# Designing a nanobody against a GIY-YIG domain protein

The target is a GIY-YIG domain-containing protein from Desulfovibrionaceae, and the sequence shown may be a single domain of it. The site spans beta strands, neighboring helices and the N-terminal loop.

Target sequence: MTPDSWQVYLLECADGTLYCGITCDMERRLAQHNGAAPGGARYTRGRRPVRLLASRACSCKADALRLECAIKAKPRHAKITFLLEGEKKQC

Starting nanobody (VHH, 124 residues): ELQLVESGGGLVQAGGSLTVSCAASGRISKNSAMGWSRQAPGKERELVAGISSIGITNYADSVKGRFTISRDNAKNTLYLQMNSLKPEDTAMYYCAAGRVWVPGRLDLELYDYWGQGTQVTVSG

The predicted pose of the binder on its target:
Amino acid sequence: MTPDSWQVYLLECADGTLYCGITCDMERRLAQHNGAAPGGARYTRGRRPVRLLASRACSCKADALRLECAIKAKPRHAKITFLLEGEKKQC
Amino acid sequence: ELQLVESGGGLVQAGGSLTVSCAASGRISKNSAMGWSRQAPGKERELVAGISSIGITNYADSVKGRFTISRDNAKNTLYLQMNSLKPEDTAMYYCAAGRVWVPGRLDLELYDYWGQGTQVTVSG
Repeated sequence: MTPDSWQVYLLECADGTLYCGITCDMERRLAQHNGAAPGGARYTRGRRPVRLLASRACSCKADALRLECAIKAKPRHAKITFLLEGEKKQC
Repeated sequence: ELQLVESGGGLVQAGGSLTVSCAASGRISKNSAMGWSRQAPGKERELVAGISSIGITNYADSVKGRFTISRDNAKNTLYLQMNSLKPEDTAMYYCAAGRVWVPGRLDLELYDYWGQGTQVTVSG
């Protein structure tokens, strides 16, 4: 009921590609991506299993959305490093 | 605001077991990563175990197989079960919380908040 902190996450998919998203409930979202709960994403459905590669808790949804957008713009090899360093980029 | 309070430390004989706990107060997100570090007299602080918001664990090689980290998000409580304790495990044990999780990394820099510690002393 009470909203939790939002987080930005990176998943490693079975094909080695990365999926970036945001959620307020990482456990539920990961279960959704892996098909243990309804509501996953089309991209990860065909690339299961996925595993949590990195995550960052954000103070609000707007910050999570900005960071998600910035991470998506990064090349694969830079996504984790950028997530660890936090938001400094515009969307 | 965010406070981490450790408890459960004490004196235990070598080969014994002890569980330390960390109560988190304030606005700890269930999305936070948590961990335990320790500092022995004359040594640098080292992270011994970490756990993600969804239960993925990291352990230092020095404690792997002997220590178990766990968390109860409903109670905002972190635990470290320590088995087969050795005199070199004697240290002040500190609870930690951070915004970032990366599997396989036990870096102090990943943790933003620390408690005041609980002393564990292993004799014999």

Every structure and binding effect here is a computed prediction, not a measurement. Residues are numbered sequentially along each chain, without an antibody numbering scheme. Each round alters the parent sequence, meaning the best design so far, and is compared with it.

1. Binder Ser29, in CDR1, only grazes target Ser5. If S29M goes in, is the complex more or less stable? Less stable, by prediction, so the parent sequence stays. The variant cannot be placed reliably on the target, which leaves no contacts to explain the loss.

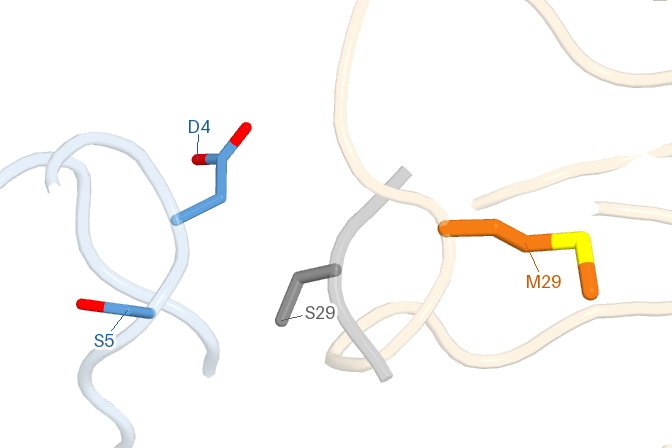
S29M beside target Asp4 and Ser5, with the old side chain in gray, the new one in orange and target residues in blue. In every panel, a dashed line is a polar contact in that particular model; the description keeps to bonds found in a majority of the models.

2. In the binder's CDR2, Ser53 brushes target Gln7 and Ile54 rests against target Met26 and Glu27, while Asp107 in CDR3 has no lasting contact. What do S53G, I54V and D107Y together do to affinity? They are predicted to reduce it and are dropped. No dependable pose emerges. Trimming the CDR2 side chains may cost packing, but no single substitution can be blamed.

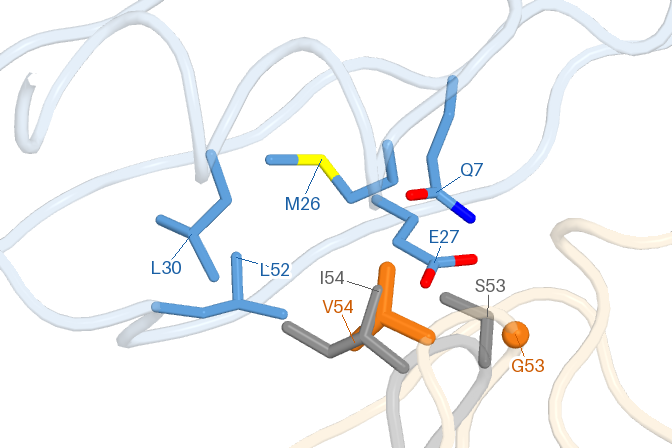
I54V and S53G with target Gln7, Met26, Glu27, Leu30 and Leu52.

3. Binder Val102, in CDR3, lies against target Leu84. Which direction does binding move with V102S? Sharply upward in the prediction, and the variant becomes the parent sequence. Ser102 hydrogen-bonds to the backbone of target Leu53 and fits against target Ala54 and Leu84. Binder Arg105 now meets target Leu84 and forms a salt bridge with target Glu85. These gains seem to outweigh the costs: binder Glu109 sits near the like-charged Glu85, and binder Asn31 loses its hydrogen bond to the backbone of target Ser5.

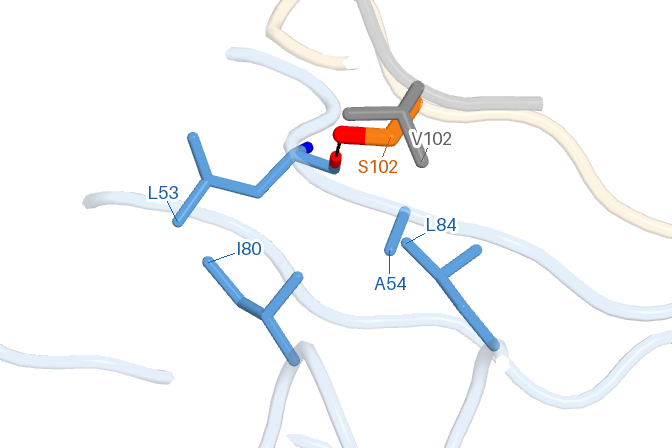
V102S with target Leu53, Ala54, Ile80 and Leu84.

4. Binder Ser102 holds its new hydrogen bond, binder Asn31 now only skims target Asp4, Ser5, Gln7 and Ala57, and Asp112 in CDR3 has no steady partner. Do N31T, S102G and D112P reduce affinity? Yes, predicted affinity falls steeply, and the parent sequence stands. The bound arrangement becomes uncertain. Glycine removes the bonding hydroxyl, and both glycine and proline could reshape CDR3, though the effects cannot be separated.

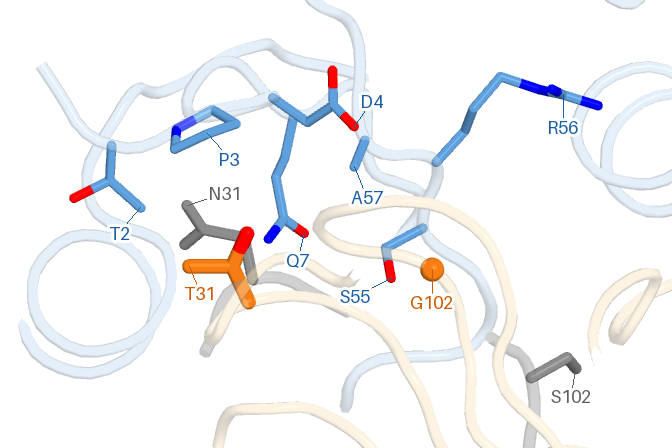
S102G and N31T, laid onto the earlier design's pose, with target residues including Asp4, Gln7, Ser55 and Ala57.

5. Binder Leu110, in CDR3, makes only glancing contact with target Leu84 and Glu85. What happens to binding if we go with L110G? Modelled binding gets weaker, so leucine stays. Gly110 has no consistent contact with the target. With so little contact to lose, a looser loop may be part of the cause.

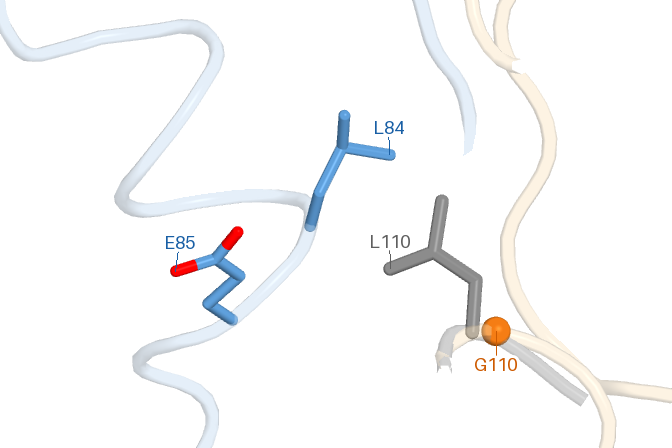
L110G with target Leu84 and Glu85.

6. Binder Arg105 leans on target Leu84 and pairs with target Glu85. Is R105N worth synthesizing if the goal is tighter binding? No, it is expected to bind far worse, and arginine is kept. Asn105 scarcely reaches Leu84, and the salt bridge is gone. A short, neutral side chain apparently cannot replace arginine in this parent sequence, even though the repulsion between binder Glu109 and target Glu85 also disappears.

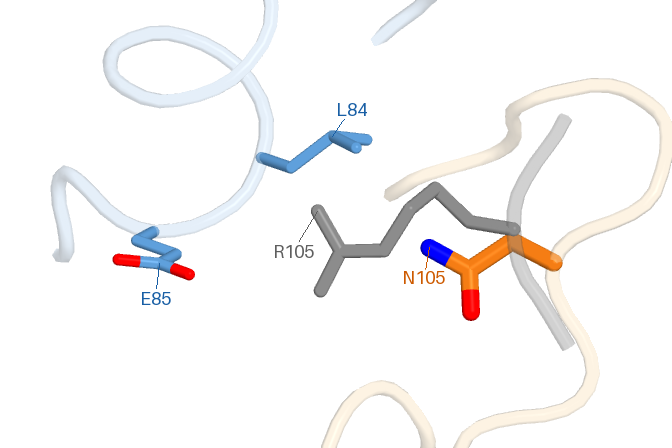
R105N with target Leu84 and Glu85.

7. Binder Arg27, in CDR1, lightly touches target Asp4. Would R27E make the complex more or less stable? It is computed to be about equally stable and is not adopted. Glu27 brushes target Met1, and binder Trp101 gains contact with target Leu52. Tolerance of a charge reversal suggests that this peripheral position contributes little.

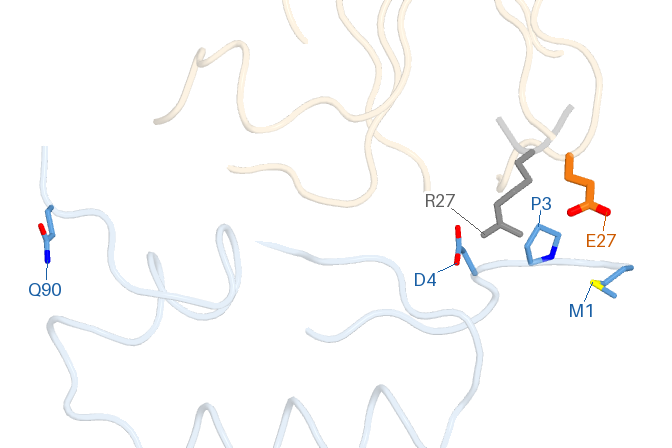
R27E with target Met1, Pro3, Asp4 and Gln90.

8. Binder Trp101, in CDR3, hydrogen-bonds backbone to backbone with target Ser55. It is a basic question, but what does W101F do to affinity? It raises predicted affinity, and Phe101 joins the parent sequence. The backbone bond is unchanged, so the contacts do not explain the gain. Perhaps the smaller aromatic ring is easier to accommodate.

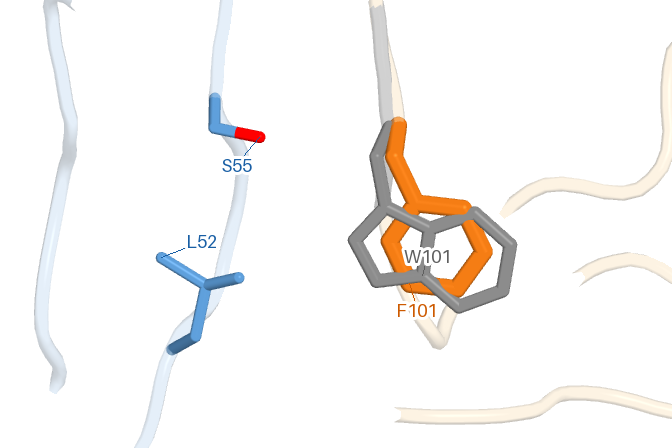
W101F with target Leu52 and Ser55.

9. Binder Arg99, in CDR3, shares a backbone hydrogen bond with target Ala57, bonds to the backbone of target Gln90, and lies near the positive target Arg56. Which way does binding move with R99K? Nowhere much; the prediction stays about flat, and arginine remains. Lys99 keeps only the Ala57 bond. Less repulsion from Arg56 may offset the lost bond to Gln90.

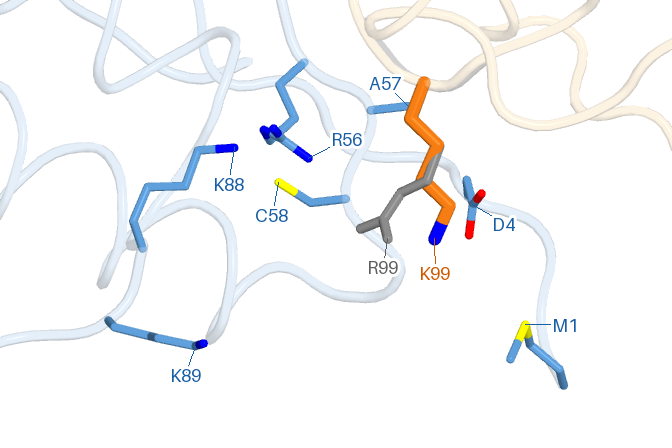
R99K with target residues including Arg56, Ala57 and Cys58.

10. Binder Arg99 has those same contacts, binder Ser102 bonds to target Leu53 while touching Ala54 and Leu84, and binder Glu109 has no regular partner. Does combining R99K, S102I and E109S reduce affinity? Yes, by a large predicted margin, and the set is discarded. The pose shifts. Lys99 holds target Ala57 but lies near target Arg56, Ile102 keeps the packing without the hydrogen bond, and Ser109 stays unengaged. Binder Arg105 loses target Leu84 and Glu85. The losses plausibly outweigh new contacts from binder Asn31 to target Ser5 and from binder Val100 to target Leu83.

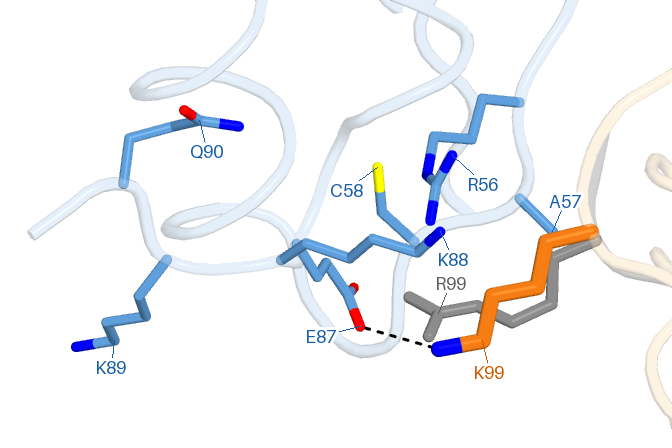
R99K with target residues including Arg56, Ala57, Glu87 and Gln90.

11. Binder Ser102 still bonds to the backbone of target Leu53, binder Pro103 sits against target Leu52 and Leu53, and binder Asp107 makes no sustained contact. What happens if we go with S102I, P103L and D107S? Predicted binding improves, and all three enter the parent sequence. Ile102 nestles against target Ile80 and Leu84. Leu103 contacts target Arg51 and Leu53 and forms a backbone hydrogen bond with the latter, while Ser107 remains free. Binder Arg99 and Val100 gain packing against target Ala57 and Leu83 respectively, although binder Arg105 loses its packing and salt bridge. Unlike proline, leucine has a backbone NH to donate, which may replace the serine's bond and explain why Ile102 is acceptable here. No variant isolates that effect.

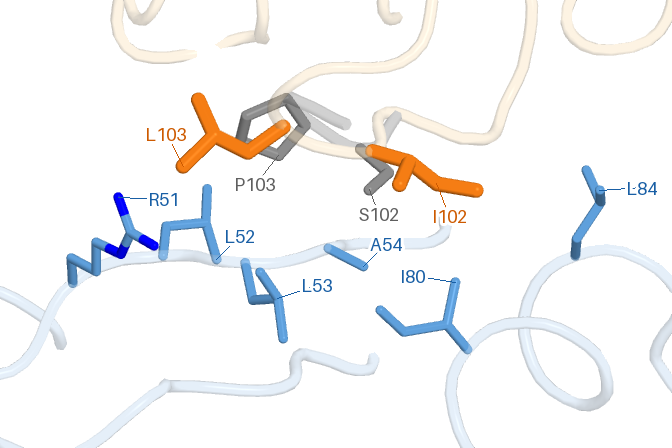
S102I and P103L with target Arg51, Leu52, Leu53, Ala54, Ile80 and Leu84.

12. Binder Phe101 engages target Ser55 through its backbone. Is F101K worth making for tighter binding? No, it is predicted to bind much worse, so phenylalanine stays. No trustworthy pose is found. Lysine could offer the same backbone bond, which suggests that the ring matters, possibly by supporting the loop's shape.

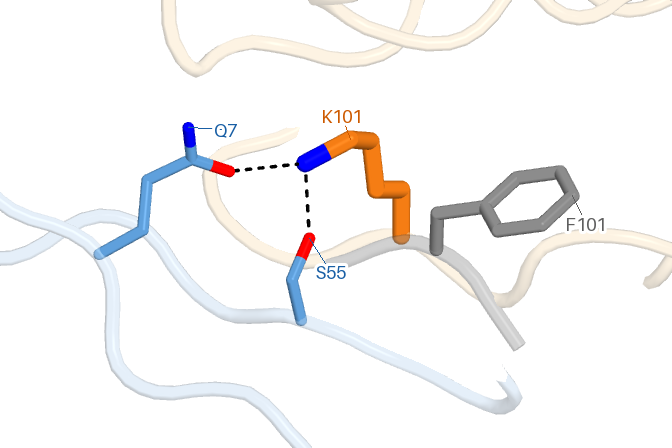
F101K with target Gln7 and Ser55.

13. Binder Phe101 and Leu103 pair with the backbones of target Ser55 and Leu53, while binder Arg105 now just brushes target Ile80 and Leu84. With F101S, L103W and R105I, is the complex more or less stable? Far less stable, as modelled, and the parent sequence is retained. The variant has no convincing placement. Losing the ring at 101 would fit the previous round, but the other substitutions may contribute.

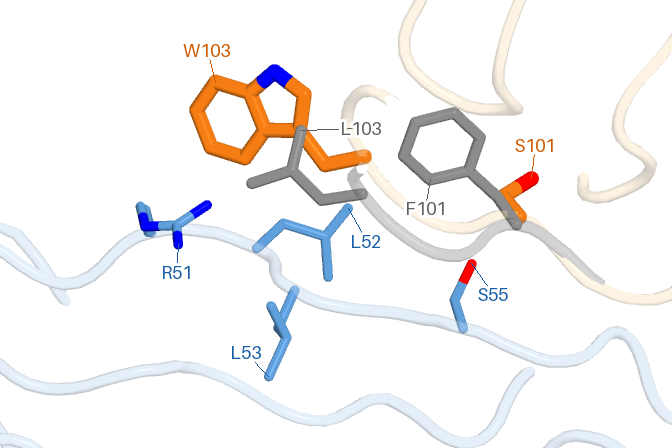
L103W and F101S with target Arg51, Leu52, Leu53 and Ser55.

14. Binder Asn31 now hydrogen-bonds to the backbone of target Asp4, binder Ser53 bonds to target Gln7, and binder Arg99 holds target Ala57 beside Arg56. What do N31S, S53K and R99I do to affinity? They reduce computed affinity and are set aside. Ser31 and Lys53 lose those hydrogen bonds and make only faint contacts. Ile99 keeps the bond and packing with Ala57, and binder Ser32 gains a hydrogen bond to target Ser55. The lost bonds are a plausible cause, though not an isolated one.

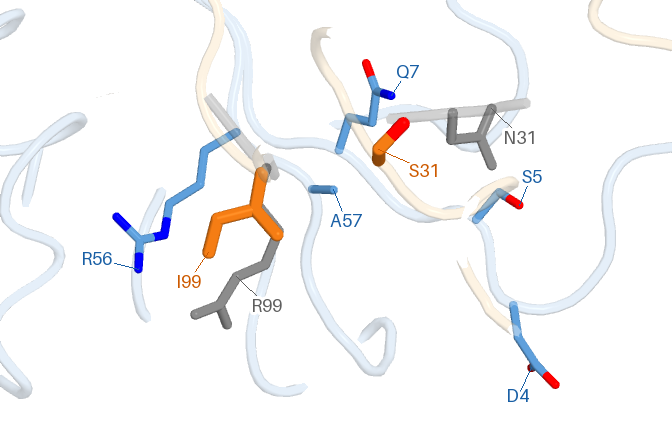
R99I and N31S with target Asp4, Ser5, Gln7, Arg56 and Ala57.

15. Binder Ile54 covers target Met26, Glu27 and Leu52, binder Arg99 holds target Ala57, and binder Glu109 rests on target Leu84. Which direction does binding move with I54P, R99G and E109R? Downward, by prediction, so none is kept. Pro54 adds target Leu30, Arg109 forms a salt bridge with target Glu85, and binder Lys30 forms one with target Asp25. However, Gly99 retains only its backbone bond, binder Asn31 loses its bond to target Asp4, and binder Val100 leaves target Leu83. These losses, or altered backbone flexibility, may outweigh the new charge pairs.

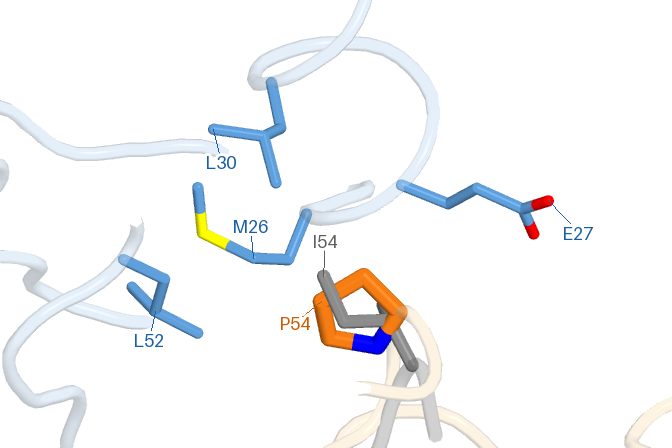
I54P with target Met26, Glu27, Leu30 and Leu52.

16. Binder Ser53 hydrogen-bonds to target Gln7. Does S53Q reduce affinity? Yes, it is predicted to, and serine stays. Gln53 bonds to target Gln7 and Ser55, and binder Asn31 settles against target Ser5, but binder Val100 loses target Leu83. The longer side chain may nudge the binder out of its best fit, so an added hydrogen bond need not help.

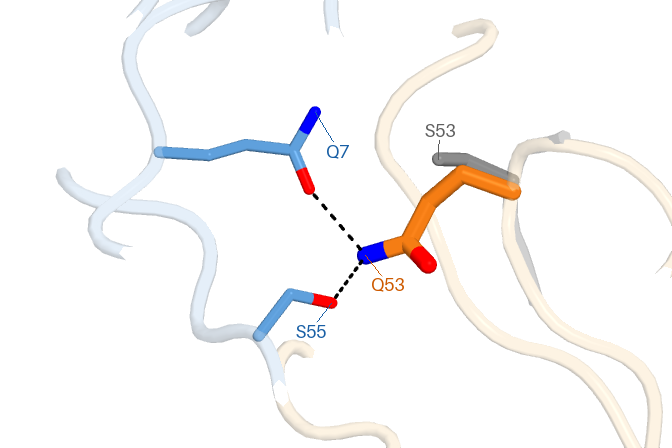
S53Q with target Gln7 and Ser55.

17. Binder Met34, in CDR1, has no persistent contact with the target. What happens to binding with M34L? Nothing really; the prediction is roughly unchanged, and methionine remains. Leu34 also stays off the interface, where a similar hydrophobic side chain probably serves equally well.

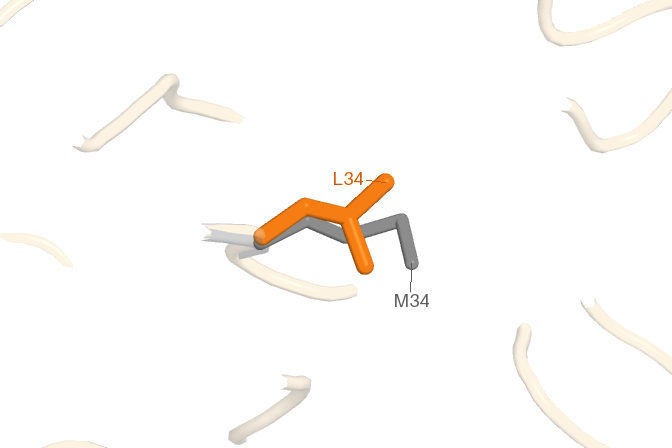
M34L, with no target residue close enough to be drawn.

The best design overall is the one from round 11. It differs from the start by W101F, V102I, P103L and D107S, is predicted to bind far better, and has a confidently modelled interface.

Final sequence: ELQLVESGGGLVQAGGSLTVSCAASGRISKNSAMGWSRQAPGKERELVAGISSIGITNYADSVKGRFTISRDNAKNTLYLQMNSLKPEDTAMYYCAAGRVFILGRLSLELYDYWGQGTQVTVSG

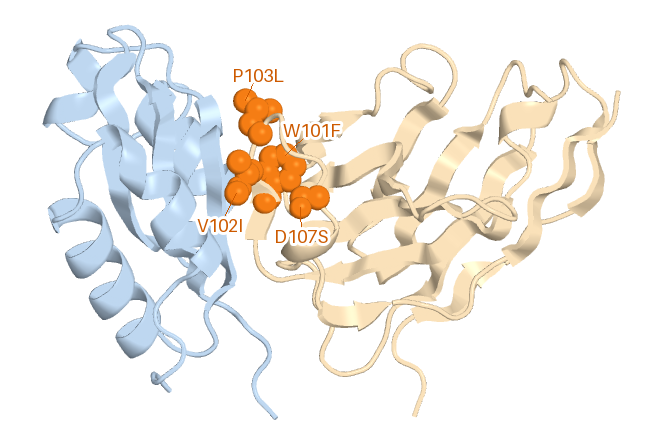
The whole final complex, with the target in pale blue, the binder in pale orange and side chains that differ from the start as orange spheres.

The predictions favor a CDR3 that runs along the target's strand, with the backbones of binder residues 99, 101 and 103 bonded to target Ala57, Ser55 and Leu53. Position 101 does best with an aromatic ring, phenylalanine ahead of tryptophan, while 99 accepts arginine or lysine. Hydrophobic Val100 and Ile102 on the binder cover the target's helical patch of Ile80, Leu83 and Leu84.

These choices depend on one another. Alongside binder Pro103, the predictions favor serine at 102 to bond with target Leu53, and arginine at 105 to reach target Glu85. Ile102 is favored only in the combination that includes Leu103 and Ser107.

Outside CDR3, the favored binder keeps Asn31 bonded to target Asp4, a small polar Ser53 at target Gln7, and hydrophobic Ile54 and Ile56 against target Leu52, with Ile54 also reaching target Met26 and Glu27. The predictions argue against lysine at binder position 101, glutamine at 53, methionine at 29 and glycine at 110. Every combination that introduces glycine or proline into the loops also fares worse, even when it gains salt bridges.